Designing a minibinder against an anti-anti-sigma factor

The target was an anti-anti-sigma factor from Micromonospora, or possibly one domain of it. Its site combined acidic loops, a serine-rich helix and a patch of leucines and valine bordered by arginines.

Target sequence: MLSPLLTIEVDRLDAGSARLRLAGELDFDTAPELVEAAADLRRDGHQELWLDFAGVTLCDSSGLSALVVIHRSGTGGVHVTGMNPQVRQLLDRTGLAELLPAPPRSAATDARDVG

Starting binder, 94 residues: QEELEAAFNAVLEEAADDEELEEVREAADLFKEFPGLRERKRKRFIERMERKGVPSEEHEEEYKKLLITQLKQLVNLFKVVREEKAEMKERRRQ

Predicted complex (target, then binder):
């Protein structure tokens, strides 16, 4: 009956990249789960990470902090897709969107939404 | 809310120079954008403290500590972004 506050579905795309599909709330309670999932994937060699935010209904400063940690902790890119307008505004206003690479065309069908 | 004001003032007092002060103001402006989301987060935080057995008279102070932590995270985020953008511009010029 009760859903967890955040679910993370992992899809290993190839030897060097993985996708994390997020659903729910990314906040002080759940942000550590994302950081740990990303760290696990990077330890396994998946340095390029695709974070699908289509199911993210809330992202706060702890959520943004998790993105910074992941961005700085590995050698590959962190690609954020599917953001709702509020999350996009957060990334734009903090300038974090400028640090994260745009998704390549082969990984997403949507227009580039990260500023 | 009084908890948010207290958190803002605590972080503002720690700013060392004009650059940090600007970053605190930017963080505070962003924090003001989320009043409804903050009320939901406050409820959730209190429920978690109740499950942990934290006495109810401590909940307000503990929430203020969380706000201070999150505000500092946001201030640090602005600092990191500013530093990395400066590094990117330096590399481009070289």
């Amino acid at each position: 009956m009760l859903s967890p506050l955040l679910t993370i579905e992992v899809d290993r795309l190839d030897a060097g990249s993985a996708r994390l599909r997020l659903a729910g709330e990314l906040d002080f309670d759940t942000a550590p789960e994302l950081v740990e999932a990303a760290a696990d994937l990077r330890r396994d060699g998946h340095q390029e990470l695709w974070l699908d935010f289509a199911g993210v209904t809330l992202c706060d400063s702890s959520g943004l902090s998790a993105l910074v940690v992941i961005h700085r902790s590995g050698t590959g890119g962190v690609h954020v897709t599917g953001m709702n307008p509020q999350v996009r505004q957060l990334l734009d206003r903090t300038g974090l969107a400028e640090l994260l690479p745009a998704p390549p065309r082969s990984a997403a069908t949507d227009a580039r939404d990260v500023g | 809310q009084e908890e948010l004001e207290a958190a803002f003032n605590a972080v503002l007092e720690e700013a060392a120079d004009d650059e940090e002060l600007e970053e605190v103001r930017e963080a505070a402006d962003l924090f003001k954008e989320f009043p409804g989301l903050r009320e939901r987060k406050r409820k959730r935080f209190i429920e978690r403290m109740e499950r942990k057995g934290v006495p109810s008279e401590e909940h307000e102070e503990e929430y203020k500590k969380l706000l201070i932590t999150q505000l500092k995270q946001l201030v640090n985020l602005f600092k990191v972004v500013r530093e990395e953008k400066a590094e990117m511009k330096e590399r481009r010029r070289q």

All structures were computed, and every change in binding reflects a model's prediction for that variant, with nothing measured.

The binder laid its fourth helix along the target's S61 to R72 and against T94 to L99. Its third helix offered positive charges to the target's E25, D29 and D60. Below, substituted positions are always the binder's, and the residues they touch are the target's.

The first candidate changed K to Y at position 41, L to Q at 66 and V to I at 80. K41 had formed a salt bridge with D60, L66 had touched F28, and V80 had rested on V68 and R72. Predicted binding stayed put. Y41 hydrogen-bonded to D60 and leaned on F28, perhaps offsetting the lost charge pair, while the others kept their partners.

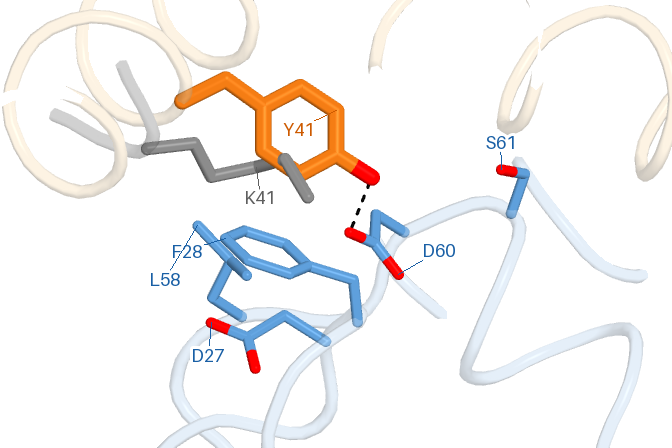
K to Y at binder position 41 near the target's F28 and D60, with the old side chain gray, the new one orange and target residues blue. These views use one predicted model apiece and draw its polar contacts as dashes; the text follows the consensus of the predictions, so the two can differ.

Next came F to K at position 34, L to I at 74 and V to M at 80, whose original residues had touched Q86 and L90, S61, and V68 and R72, respectively. This variant was expected to bind less tightly than the best design so far. I74 and M80 kept their contacts, but K34 only grazed Q86. A charged side chain was probably poor cover for L90.

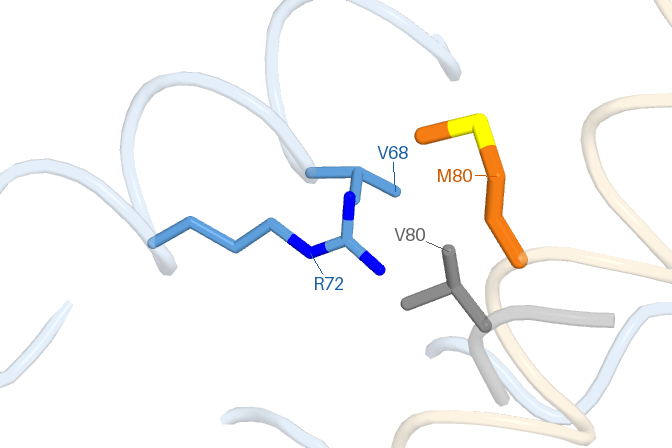
V to M at binder position 80, with the target's V68 and R72.

Another candidate changed F to L at position 45, F to W at 78 and K to E at 85. The phenylalanines had met F28 and T94, and K85 had paired with E98. Carrying these, the binder was probably far weaker. The model could not place it reliably, so repulsion between the new glutamate and E98 was only a possibility.

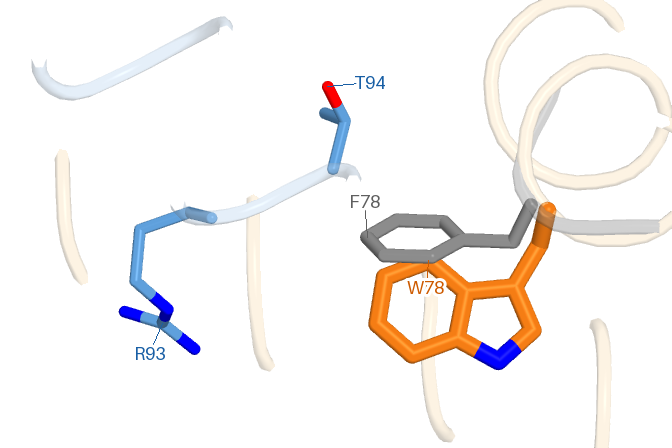
F to W at binder position 78, with the target's R93 and T94.

The substitutions L to Y at position 37, Q to K at 70 and L to N at 74 followed. L37 had touched L58, Q70 had hydrogen-bonded to D60, S61 and S62, and L74 had touched S61. Computed binding went down. Y37 found no lasting partner, K70 paired with D60, and N74 hydrogen-bonded to S61. The new bonds may not have repaid the loss of glutamine's network.

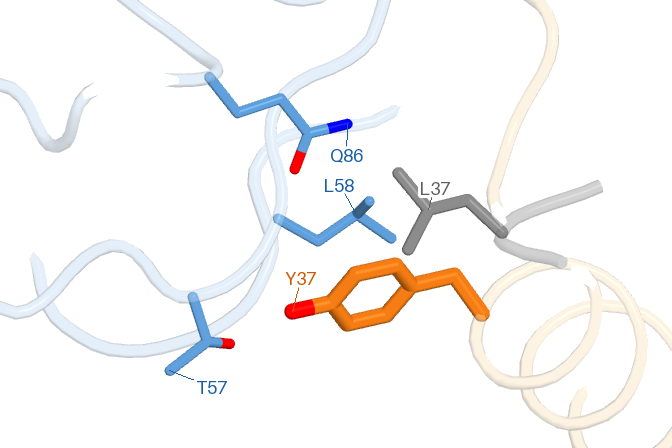
L to Y at binder position 37, with the target's T57, L58 and Q86.

Then came F to M at positions 45 and 78, and V to P at 80, replacing residues that had met F28, T94, and V68 and R72, respectively. The prediction was for much looser binding. No dependable complex emerged. Proline, which cannot donate a backbone hydrogen bond, may have disrupted the fourth helix.

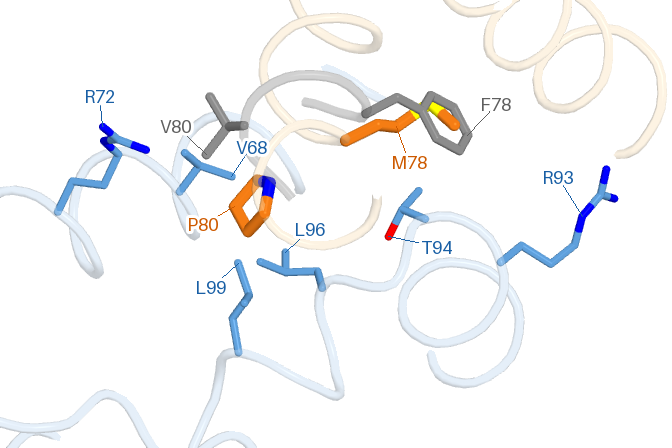
V to P at binder position 80 and F to M at 78, laid onto the earlier pose near the target's V68, R72 and T94.

The next candidate changed E to A at position 33, L to F at 37 and F to W at 78. E33 had paired with R93, L37 had touched L58, and F78 had touched T94. This was probably a weaker binder. Both new rings kept those partners, but alanine could not form a salt bridge, a plausible cost.

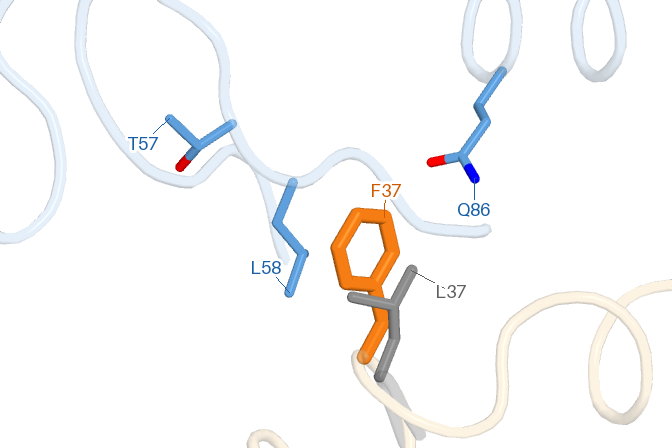
L to F at binder position 37, with the target's T57, L58 and Q86.

F to W at position 78 was also combined with F to I at 34 and V to I at 81. F78 had met T94, F34 had met Q86 and L90, and V81 had met G95 and L99. Modelled binding fell. W78 added a hydrogen bond to the backbone of R93, and I81 also reached T94 and L96, but the binder's L77 left T94. The added bulk may have crowded this patch.

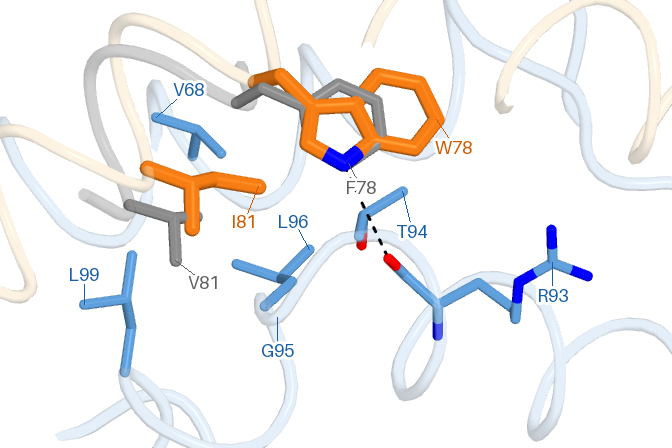
V to I at binder position 81 and F to W at 78, with the target's R93 to L96.

Next were F to Y at position 45, Q to K at 73 and E to V at 84. F45 had touched F28, Q73 had engaged S62 and S65, and E84 had bonded to H71 and R72. The variant was expected to bind about as tightly as the best design so far. Y45 and K73 made little contact, while V84 lay against R72 and L99. The contacts did not clearly explain this tolerance.

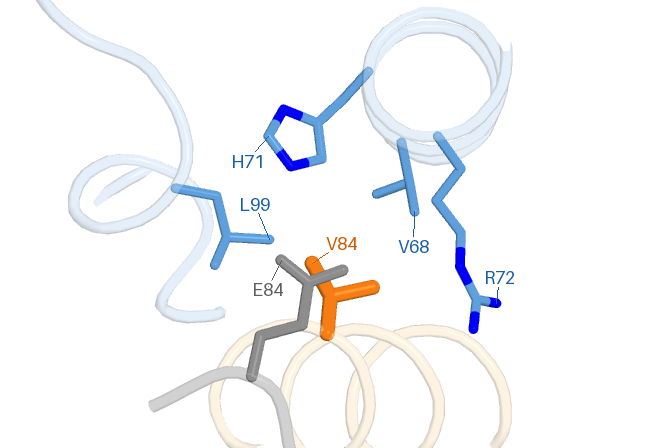
E to V at binder position 84, with the target's H71, R72 and L99.

Another candidate changed R to K at position 44, F to W at 45 and E to W at 84. R44 had paired with E25, F45 had touched F28, and E84 had bonded to H71 and R72. The result was probably a weaker binder. K44 paired with E25 and D27, W45 only brushed F28, and W84 lay on H71 and L99. Since the previous candidate had tolerated losing glutamate's bonds, tryptophan's bulk was a likelier cause.

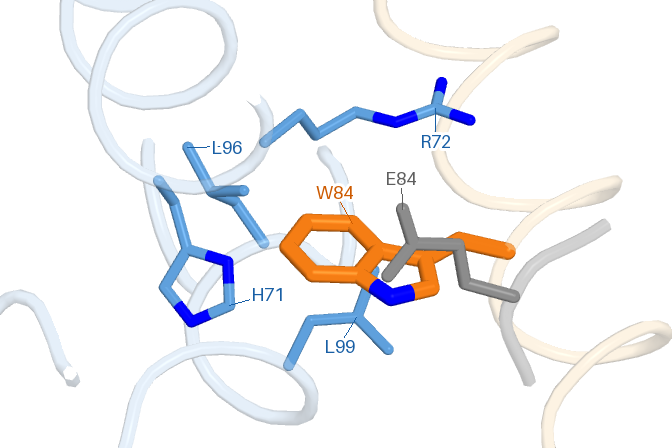
E to W at binder position 84, with the target's H71, R72 and L99.

Then came F to M at position 31, F to L at 34 and L to F at 37. F31 had grazed S61, F34 had met Q86 and L90, and L37 had met L58. Predicted binding held level. M31 made no lasting contact, L34 kept L90, and F37 touched L58 and D60, so hydrophobic coverage was apparently preserved.

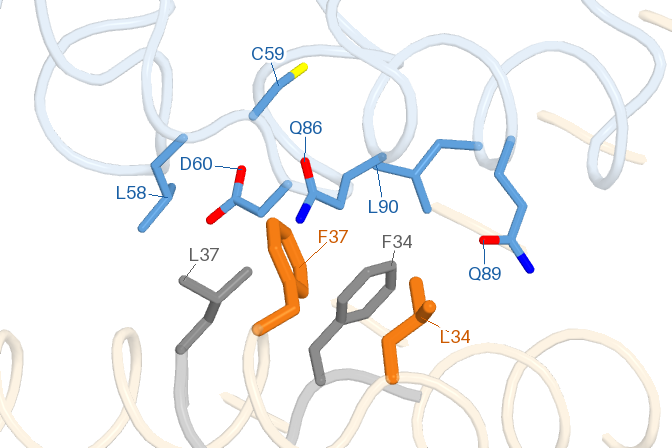
L to F at binder position 37 and F to L at 34, with the target's L58, D60 and L90.

The following candidate changed Q to H at position 73, L to V at 77 and R to I at 92. Q73 had engaged S62 and S65, L77 had touched L64, V68, T94 and L96, and R92 had no regular partner. It was predicted to bind more tightly and became the best design so far, with all three substitutions carried forward. H73 kept the hydrogen bond to S62 and lay across S61, S62 and S65. V77 gave up L96, which the binder's V81 picked up, and I92 stayed clear. A flat ring and a smaller neighbor may have seated the helix better.

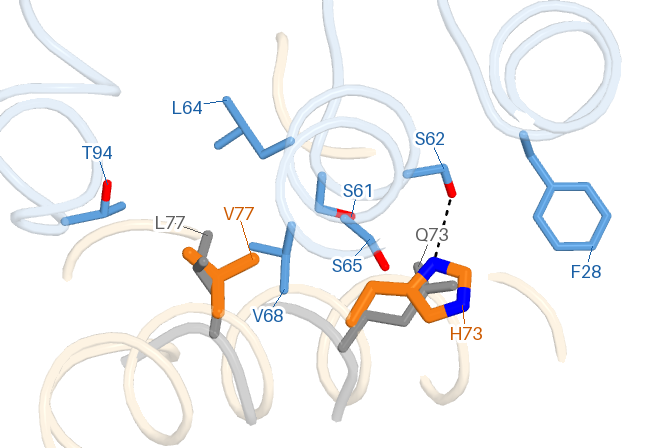
L to V at binder position 77 and Q to H at 73, with the target's S61, S62, L64, S65 and V68.

On this base came F to Y at position 34, L to D at 37 and L to F at 66. Here F34 had touched Q86, Q89 and L90, L37 had engaged D60, S61 and L90, and L66 had met F28. The binder probably became weaker. Y34 held only Q89, D37 lost its contacts, and F66 kept F28. Leaving L90 less covered and adding an acid near D60 could both have hurt.

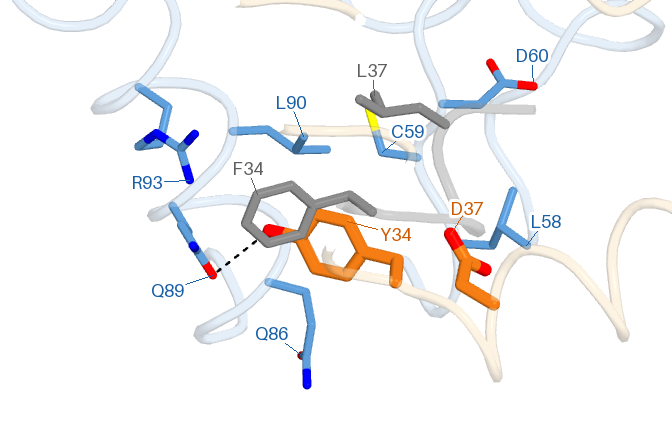
F to Y at binder position 34 and L to D at 37, with the target's D60, Q89 and L90.

Next were E to A at position 13, R to Q at 44 and F to L at 78. E13 had no regular partner, R44 had paired with E25, and F78 had touched T94. Computed binding rose sharply, and all three were carried into the new best design so far. A13 stayed clear, Q44 only grazed E25, and L78 kept T94. Meanwhile the binder's L30 reached T94, and its F34 reached D60 and S61. The smaller leucine may have made room for this shift, though no substitution was tested alone.

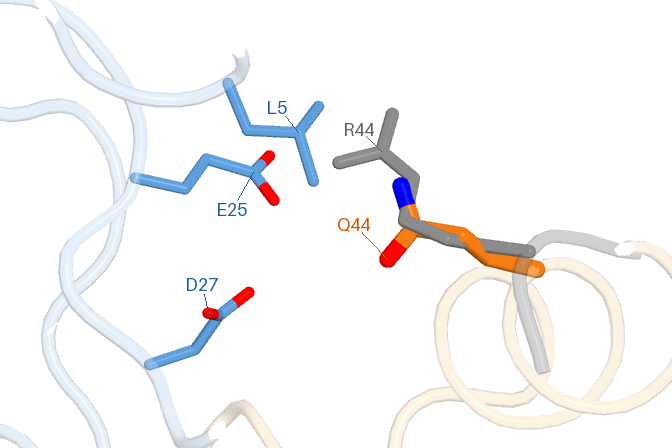
R to Q at binder position 44, with the target's L5, E25 and D27.

A further candidate changed E to K at position 26, L to V at 30 and Q to R at 44. E26 had no regular partner, L30 had touched R93 and T94, and Q44 had grazed E25. It was expected to bind less tightly. K26 stayed clear and R44 paired with E25 and D27, but V30 lost T94, and the binder's F34 left D60, S61 and L64. That lost packing seemed to outweigh the salt bridges.

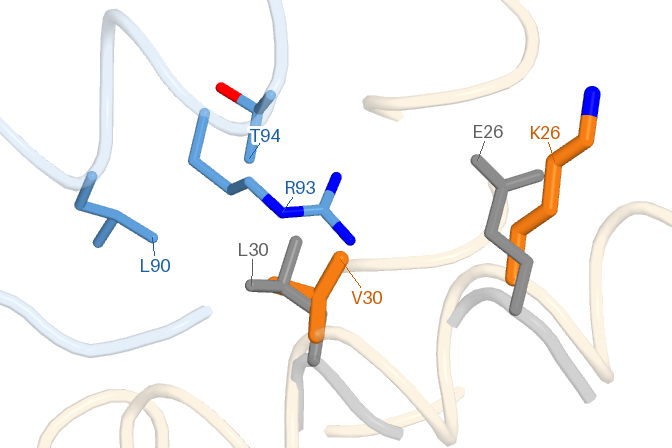
L to V at binder position 30 and E to K at 26, with the target's L90, R93 and T94.

Q to R at position 44 also appeared with F to M at 34 and E to R at 60. Q44 had grazed E25, F34 had touched D60, S61, L64 and L90, and the binder's E60 had no regular partner. This binder was probably far weaker. R44 regained E25 and R60 stayed clear, but M34 kept only L90, and the binder's P35 left L58 and L90. The ring had likely anchored this loop.

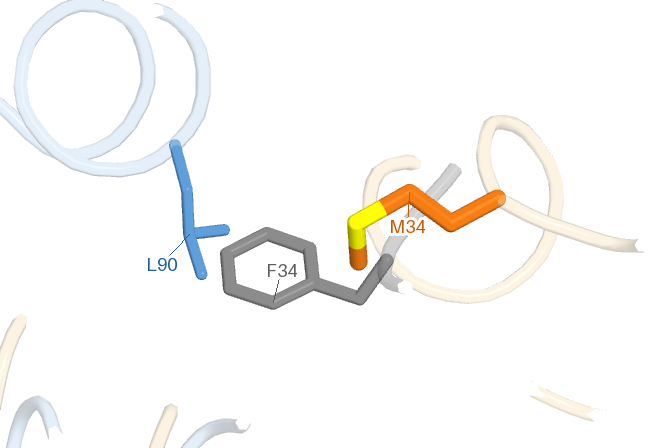
F to M at binder position 34 near the target's L90, with the old binder laid onto the new pose.

Then F to M at position 34 was joined by A to V at 10 and L to F at 66. F34 had spanned D60, S61, L64 and L90, A10 had no regular partner, and L66 had met F28. Predicted binding dropped steeply. V10 stayed clear and F66 kept F28, while M34 again held only L90. The same losses with different companions strengthened the case against methionine here.

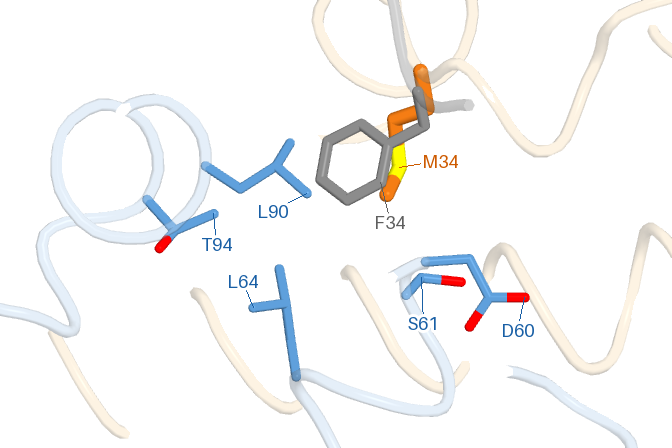
F to M at binder position 34, with the target's D60, S61, L64 and L90.

Another candidate changed L to V at position 30, R to Q at 48 and V to I at 81. L30 had touched R93 and T94, R48 had paired with the target's D29, and V81 had met G95, L96 and L99. It was expected to bind far less tightly. Q48 lost the salt bridge, I81 added T94, and V30 lost T94, while the binder's F34 again left D60, S61 and L64. Valine may have been too short to support that arrangement.

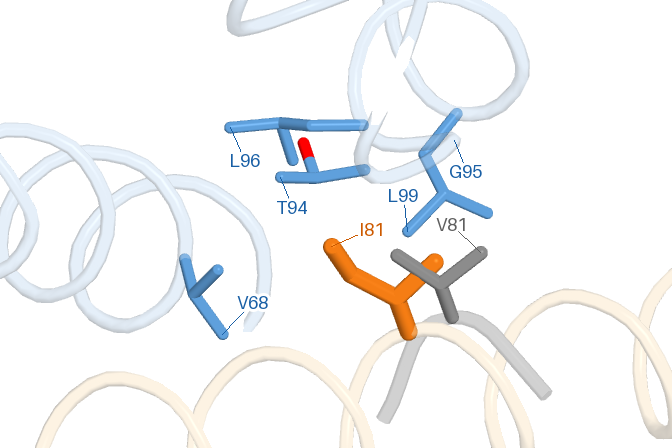
V to I at binder position 81, with the target's T94, G95, L96 and L99.

The best design overall carried E to A at position 13, R to Q at 44, Q to H at 73, L to V at 77, F to L at 78 and R to I at 92. It had a confidently modelled interface and was predicted to bind far better than the start.

Final sequence: QEELEAAFNAVLAEAADDEELEEVREAADLFKEFPGLRERKRKQFIERMERKGVPSEEHEEEYKKLLITQLKHLVNVLKVVREEKAEMKERIRQ

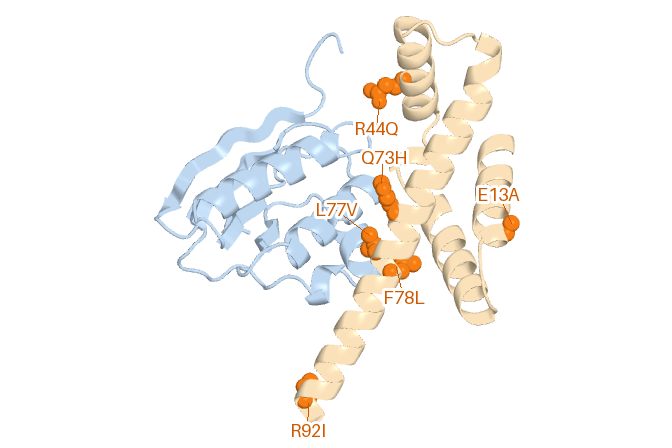
The final complex, with the target pale blue, the binder pale orange and side chains that differ from the start as orange spheres.

The predictions favored modest hydrophobic side chains at binder positions 77, 78, 80 and 81, covering the target's L64, V68 and T94 to L99. They favored phenylalanine at 34 against the target's L64 and L90, supported by leucine at 30, with glutamine at 70 and histidine at 73 bonding to the target's D60 to S62. Around the rim, the best design kept acids at 33 and 84 facing the target's R93 and R72, and bases at 40, 41, 48 and 85 facing its acids, but needed no salt bridge from 44.

Because substitutions came in groups, the cautions are inferences. The predictions disfavored tryptophan at 78, proline at 80, isoleucine at 81, valine at 30, aspartate at 37, and lysine or methionine at 34. Overall, they favored a close fit over added bulk or charge pairs.